Target, aspartate 1-decarboxylase: MQRFMMKSKIHRAIVTDANLNYQGSITIDKNLMELADILPNEKVQVLNINNGARFDTYAIEGERGSGTICINGAAARLCQVGDIIIIISYAIMDDEEAKNYKPKVIFVDENNKPVNM

Starting antibody Fv, with heavy (HC) and light (LC) chains each numbered sequentially: VH: EVQLLESGGGLVQPGGSLRLSCAASGFTFSSFAMSWVRQAPGKGLEWVSSISRSGRYSYYADSVKGRFTISRDNSKNTLYLQMNSLRAEDTAVYYCAREDNALGTPIQAEPVWGQGTTVTVSS VL: QAVLTQPASLSASPGASASLTCTLRSGFDVSDFSIYWYQQKPGSPPQYLLRYYSDSNKQQGSGVPSRFSGSKDASANAGILLISGLQSEDEADYYCMINYYTAQVFGGGTKLTVL

Predicted structure:
Amino acid sequence: MQRFMMKSKIHRAIVTDANLNYQGSITIDKNLMELADILPNEKVQVLNINNGARFDTYAIEGERGSGTICINGAAARLCQVGDIIIIISYAIMDDEEAKNYKPKVIFVDENNKPVNM
Amino acid sequence: EVQLLESGGGLVQPGGSLRLSCAASGFTFSSFAMSWVRQAPGKGLEWVSSISRSGRYSYYADSVKGRFTISRDNSKNTLYLQMNSLRAEDTAVYYCAREDNALGTPIQAEPVWGQGTTVTVSS
Amino acid sequence: QAVLTQPASLSASPGASASLTCTLRSGFDVSDFSIYWYQQKPGSPPQYLLRYYSDSNKQQGSGVPSRFSGSKDASANAGILLISGLQSEDEADYYCMINYYTAQVFGGGTKLTVL
């Protein structure tokens, strides 16, 4: 039996920009993507704490150390600069892997710098 | 006009302490991460410490961990560096710097540096 | 091994161009980083010049002449500061910097002499 399991999350990051006219995606500081085991073009779920919105998109790399969290495309209607979000990646795991897997939880400061590296 | 003015430098013996201050004006101080960068005589630039906009998170170069403490008072628009157990290799000009990333704005602000304050650690 | 390597000195004639390099150590990819550039004249604090990540993601410092520009040489794994139309006041030390996680990392600096 296979299960959808939370693989990682970036917890309470701050939206730094929102671009309605770009292709749908989320741009994430590459340092955060690596810590969270999120590959370019990987599907992620975004939860907006400020307004309760939830949506799926795909990740693209932002410059390392920038703290960039940019919502691109139509999802920019669901986020404002300064909103607090959670970015979640999932994986399909067999029962044995799922029982032993420890998800990666990345906490960030107010500049989206990772604090639990 | 954005301004950063450092003070508190001076001559101190090895093992001594100093507290540096940096008075900020011309911008919303609490919106910016801040840092200290030093330059030993005739040498290059070395990052010392950074602090998040609220002051809740602080980061240090390995060379100063456990000896230096960065802090800020957002009600006074002032950044601090408490330097303890000073060594000769801490002799430098210390610069206060505003980082370029102000969260909550789509327009990226540029880095700004102060004039520096000189710390000399000598017997 | 230093993360950022800059040549110690460079000379160029007035009116010519100078190309200052900031080479990242093996294991770092220049395409991943914004490269910050600072100018420092004797007795003065460093002054921010510009930041370059890509042609669509860059910033010129306030009051910095357009003859200063940033780029990258991917084959050399290096950031580049180009100064065209060199003037005597461009004689200075030039530092590159990158943000690496929570740290700032500076190059050793290049002394530019305008002959």

All structures and outcomes below are computed predictions, plausible but untested by experiment.

## Mutant 1

Problem: With the starting design as the baseline, what does HC S52Y + LC R51N do?

Solution: It ranks far worse. In the baseline, HC S52 hydrogen-bonds to target E110, and LC R51 forms a salt bridge with target E63. The mutant cannot be placed reliably, but tyrosine may crowd the first site, and neutral asparagine cannot supply the charge at the second.

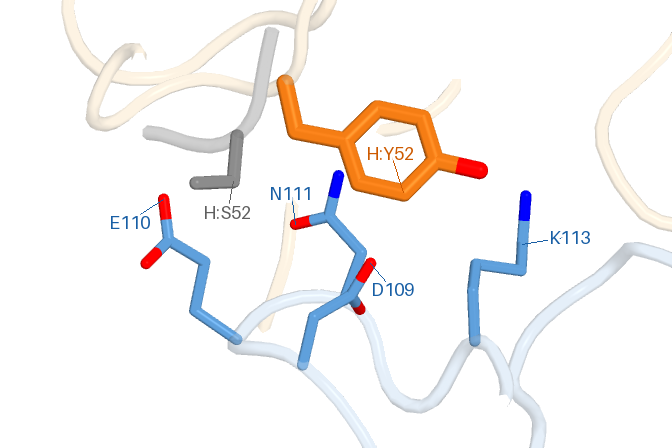
HC S52Y near target D109, E110, N111 and K113, with the old side chain gray, the new one orange and target residues blue. Here and below, any dashes link polar atoms that lie close in one sampled model; some don't hold up in repeat predictions, and the text doesn't count them.

## Mutant 2

Problem: How does HC Y57F + LC N99S compare with the baseline?

Solution: It is predicted to bind more weakly. HC F57 keeps the tyrosine's packing against target D109, E110 and V115. LC N99 rests against target G65, which the shorter serine only grazes, so that swap is the likelier cause.

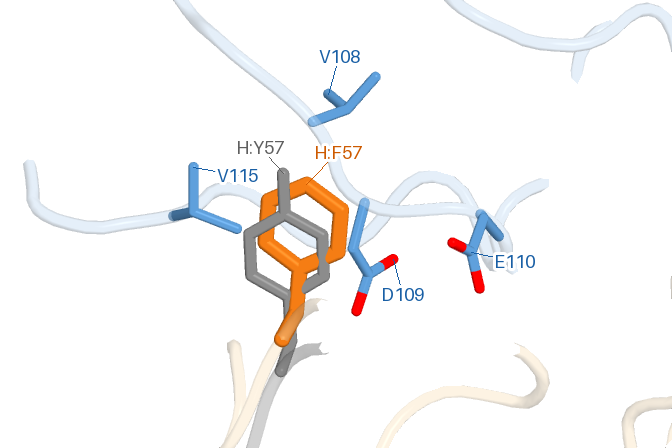
HC Y57F beside target V108, D109, E110 and V115.

## Mutant 3

Problem: What follows from HC S54P + LC N57E?

Solution: The rank hardly moves, and the baseline stays. HC P54 replaces a hydrogen bond to target E110 with packing, while LC E57 replaces one to target E63 with a close like charge. A new salt bridge from HC R56 to target E110 may offset these costs.

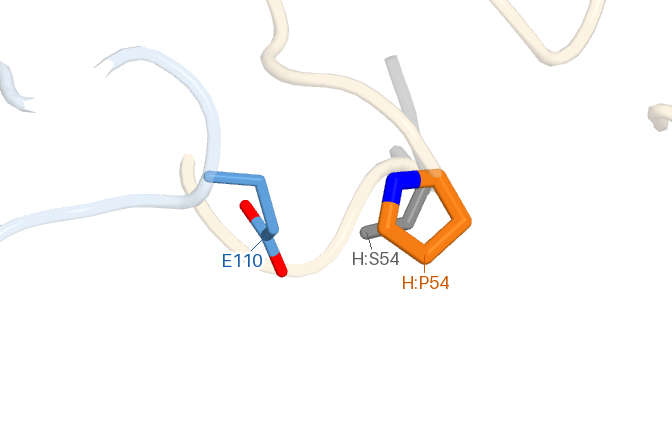
HC S54P beside target E110.

## Mutant 4

Problem: How does HC Y59E + LC D32N affect the complex?

Solution: The pair is predicted to destabilize it greatly, and no dependable structure emerges. HC Y59 hydrogen-bonds to target D109, which glutamate would probably repel. LC D32 forms salt bridges with target K30 and R64, using a charge that asparagine lacks.

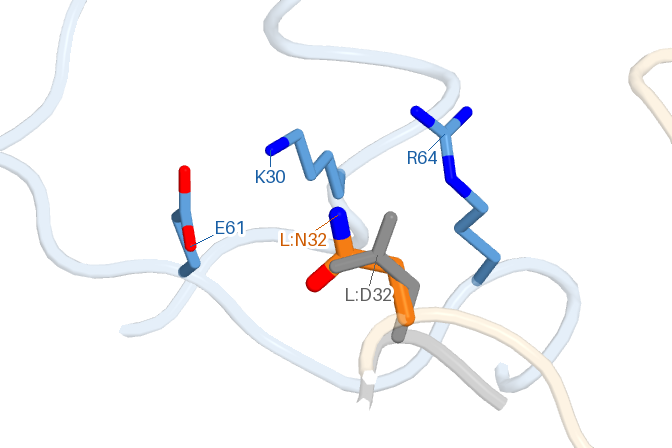
LC D32N near target K30, E61 and R64.

## Mutant 5

Problem: Where does HC A33G + LC Y101H rank?

Solution: It ranks far lower, and its position on the target is uncertain. LC Y101 lies against target N31, L35 and M117, a partly hydrophobic patch that histidine may cover less well. HC A33 only brushes target N111, though glycine could loosen its loop.

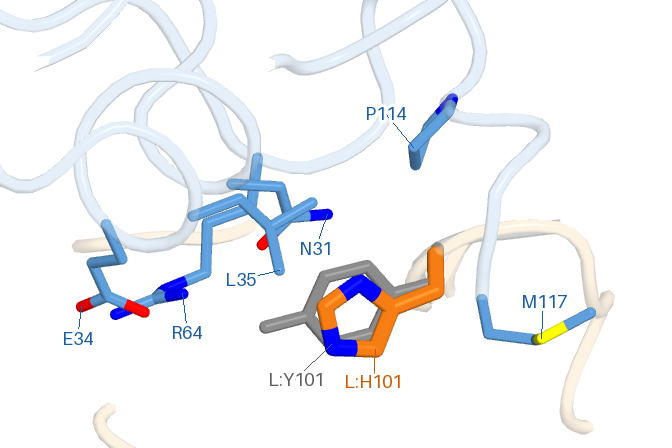
LC Y101H among target N31, E34, L35 and M117.

## Mutant 6

Problem: What is expected of LC D32Q + LC T102N?

Solution: This mutant is predicted to bind much more tightly and becomes the baseline. Where LC T102 skimmed target K113 and P114, asparagine packs against K113 and hydrogen-bonds to the P114 backbone. LC Q32 gives up the salt bridges to target K30 and R64 but holds R64 through packing and hydrogen bonds. Elsewhere, HC E99 gains a salt bridge with target K113. The new contacts plausibly outweigh the lost charge, though neither swap is tested alone.

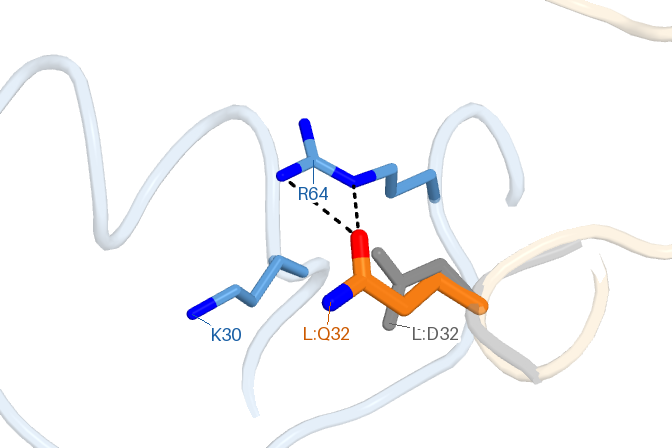
LC D32Q beside target K30 and R64.

## Mutant 7

Problem: How does HC L103H + LC Y101N fare?

Solution: It is predicted to impair binding severely. In this baseline, LC Y101 covers target N31, L35, P114 and M117 and hydrogen-bonds to target E34, whereas asparagine scarcely reaches N31. Histidine shifts the contacts of HC 103 from target T16 to target E63 and T68, apparently without making up for the lost ring.

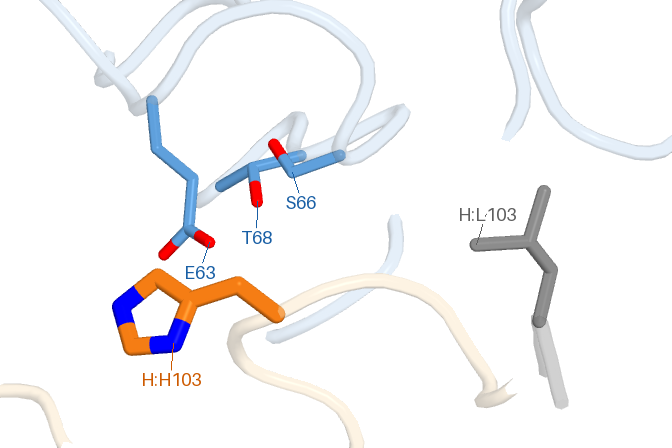
HC L103H near target E63, S66 and T68, with the old binder overlaid on the new pose.

## Mutant 8

Problem: What happens with HC E110L + LC Q32D?

Solution: The mutant ranks better, and both swaps enter the baseline. Aspartate at LC 32 restores the salt bridges to target K30 and R64 and keeps the backbone hydrogen bond to R64, a plausible source of the gain. Neither glutamate nor leucine at HC 110 contacts the target consistently. An indirect effect is still possible, since HC I107 in the same loop gains a backbone hydrogen bond with target S66.

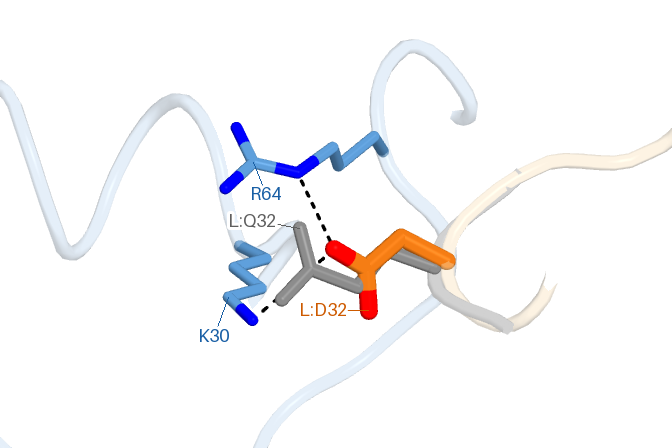
LC Q32D beside target K30 and R64.

## Mutant 9

Problem: What does HC N101S + LC N57K do to predicted binding?

Solution: It leaves it about the same, so neither swap is kept. HC 101 goes from a glancing contact with target N111 to a backbone hydrogen bond. LC 57 loses its hydrogen bond to target E63, and lysine forms no salt bridge in its place. Gain and loss may cancel.

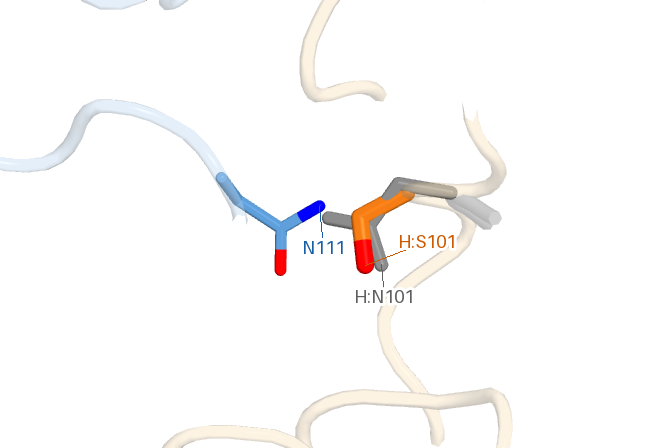
HC N101S beside target N111.

## Mutant 10

Problem: How does HC R56K + LC Y101W rank?

Solution: It ranks far worse. Either residue at HC 56 merely brushes target E110. Tryptophan at LC 101 covers the same patch as tyrosine but loses the hydrogen bonds to target E34 and N31, suggesting that an aromatic ring alone is not enough. HC Y59 also loses its packing against target K113 and V115.

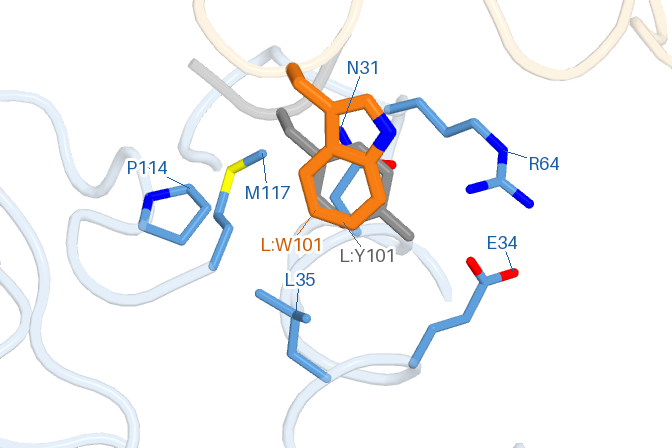
LC Y101W among target N31, E34, L35, P114 and M117.

## Mutant 11

Problem: What is the effect of HC S54R + HC L103E?

Solution: The mutant ranks about level with the baseline, which stays. HC R54 trades serine's hydrogen bond to target E110 for a salt bridge, but HC S52 loses its own bond to that residue, perhaps evening things out. HC 103 goes from faint contact with target I14 to no lasting contact.

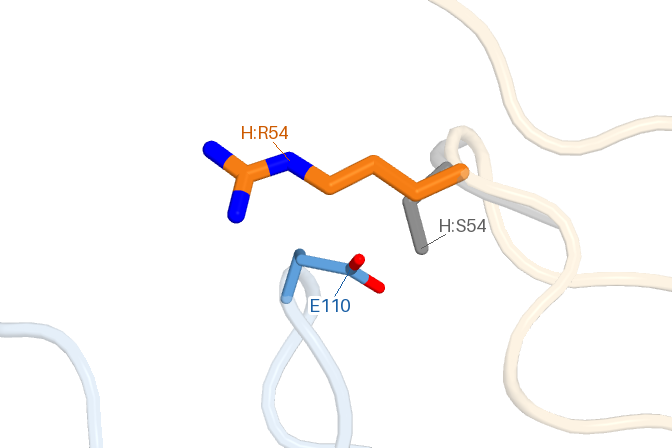
HC S54R beside target E110.

## Mutant 12

Problem: How does the complex respond to HC Y57K + LC N102A?

Solution: These swaps are predicted to destabilize it greatly. The binder sits differently, and lysine loses the packing of HC Y57 against target D109 and V115. Alanine at LC 102 loses both the packing against target K113 and the hydrogen bond to the target P114 backbone. Either loss could drive the shift.

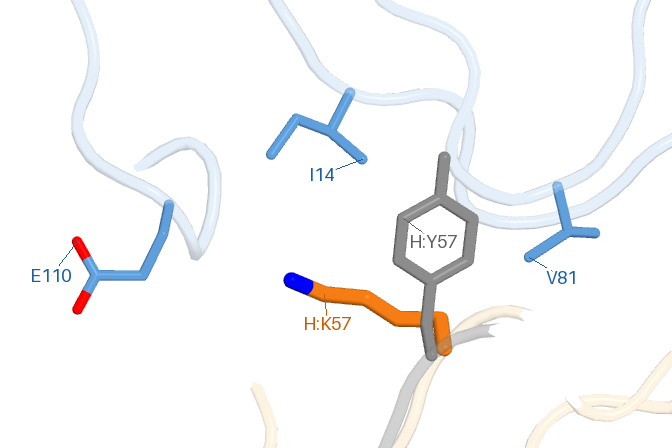
HC Y57K near target I14, V81 and E110, with the old binder overlaid on the new pose.

## Mutant 13

Problem: Where does HC E99R + HC T105P stand against the baseline?

Solution: It ranks far lower, with no trustworthy binding geometry. HC E99 pairs with target K113, so arginine would probably turn attraction into repulsion. HC T105 has only slight contact with target N111, but proline could distort its loop.

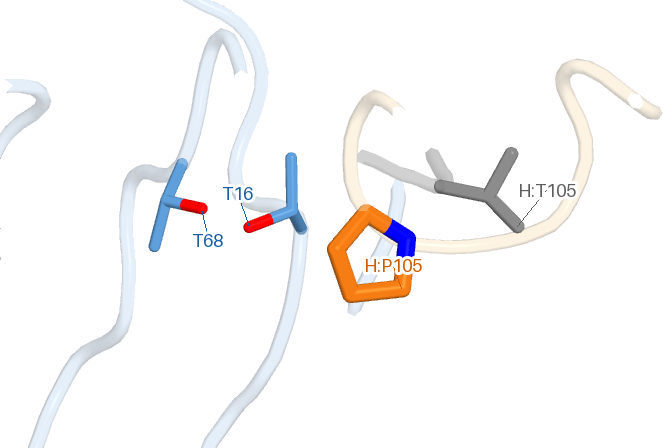
HC T105P near target T16 and T68, with the mutant overlaid on the earlier design's pose.

## Mutant 14

Problem: What comes of HC P106A + LC D32W?

Solution: The mutant is predicted to bind much more weakly. LC W32 still lies against target R64 but loses the backbone hydrogen bond to it, along with the salt bridges to target K30 and R64. Bulk seems a poor substitute for charge here. Alanine shifts the packing of HC 106 from target T16 to target S66 and G67, which may also contribute.

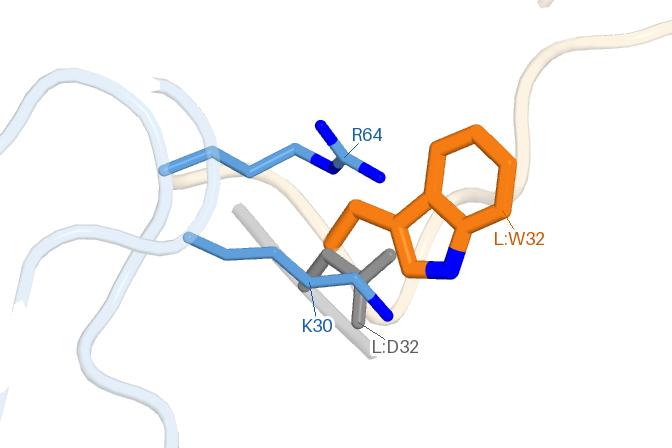
LC D32W beside target K30 and R64.

## Mutant 15

Problem: How does LC Y53F + LC N57K fare?

Solution: The pair is predicted to improve binding and joins the baseline. LC F53 lies against target E63 as tyrosine did, while LC K57 gives up asparagine's hydrogen bond to it. HC P106 gains packing against target S66, but it also does so in mutant 9, which shares LC N57K and shows no gain. The contacts do not explain this result.

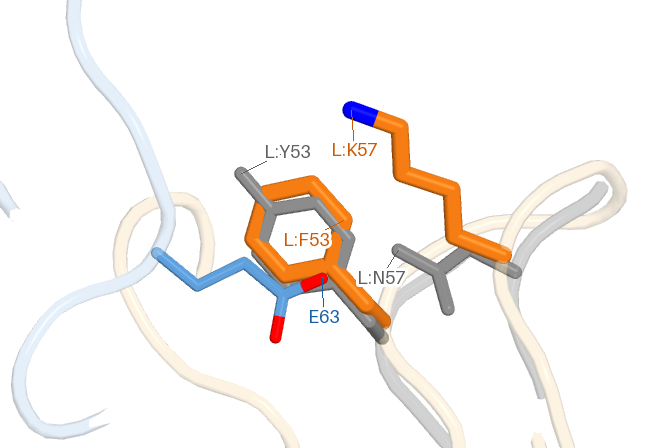
LC Y53F + LC N57K beside target E63.

## Mutant 16

Problem: What is expected of LC F33Y + LC Y101H?

Solution: It ranks worse. Either ring at LC 33 rests against target R64. Histidine at LC 101 keeps the packing but, like tryptophan, loses the hydrogen bonds to target E34 and N31, which again suggests that they matter.

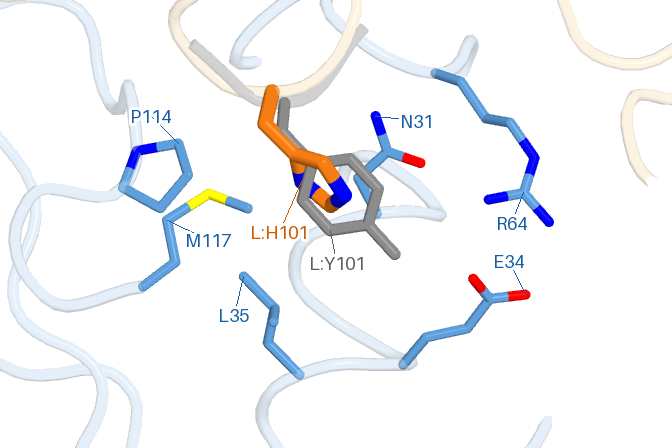
LC Y101H among target N31, E34, L35, P114 and M117.

## Mutant 17

Problem: What does LC Y101L + LC N102I do?

Solution: It is predicted to impair binding sharply. LC L101 retains only the packing against target N31 and M117. LC I102 touches target P114 but no longer hydrogen-bonds to its backbone. Purely hydrophobic side chains appear to leave the polar groups of this patch without partners.

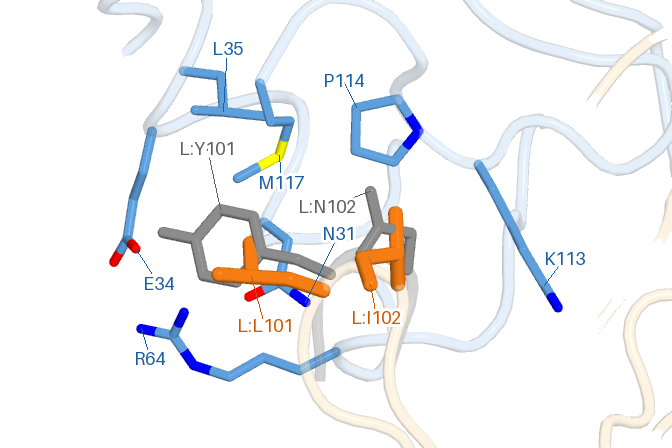
LC Y101L + LC N102I near target N31, E34, K113, P114 and M117.

## What the target wants

The best design is mutant 15, which ranks far better than the start and carries HC E110L + LC Y53F + LC N57K + LC T102N: VH: EVQLLESGGGLVQPGGSLRLSCAASGFTFSSFAMSWVRQAPGKGLEWVSSISRSGRYSYYADSVKGRFTISRDNSKNTLYLQMNSLRAEDTAVYYCAREDNALGTPIQALPVWGQGTTVTVSS VL: QAVLTQPASLSASPGASASLTCTLRSGFDVSDFSIYWYQQKPGSPPQYLLRYFSDSKKQQGSGVPSRFSGSKDASANAGILLISGLQSEDEADYYCMINYYNAQVFGGGTKLTVL

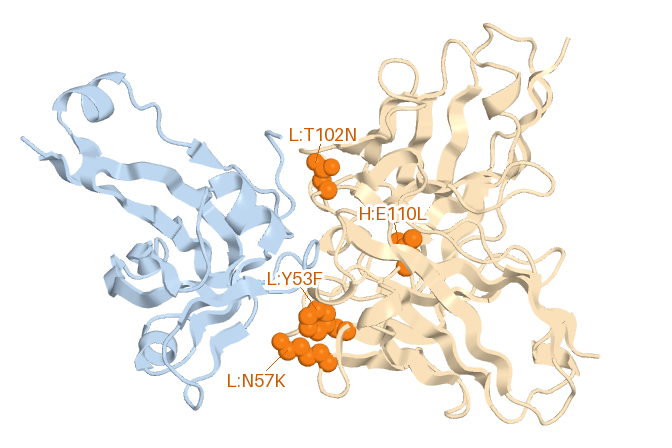
The whole final complex, with the target pale blue, the binder pale orange and side chains that differ from the start as orange spheres.

Because the swaps come in pairs, preferences at single positions are inferences. On the light chain, the predictions favor tyrosine at LC 101, where it covers target L35, P114 and M117 while hydrogen-bonding to target E34 and N31. They also favor asparagine at LC 102 for the target P114 backbone and aspartate at LC 32 for target K30 and R64. LC R51, facing target E63, and LC N99, against target G65, appear worth keeping.

On the heavy chain, they favor a small hydrogen-bonding residue at HC 52 for target E110, an aromatic ring at HC 57 and tyrosine at HC 59 for target D109 and V115, and a negative charge at HC 99 for target K113. HC 54 and LC 57 seem tolerant of varied side chains. HC L110 and LC F53 belong to improved designs, though their roles are unclear.

The predictions argue against reversing the charge in a salt bridge, adding a large ring at HC 52 or LC 32, and making LC 102 nonpolar. Most consistently, they argue against replacing LC Y101, even with another aromatic residue.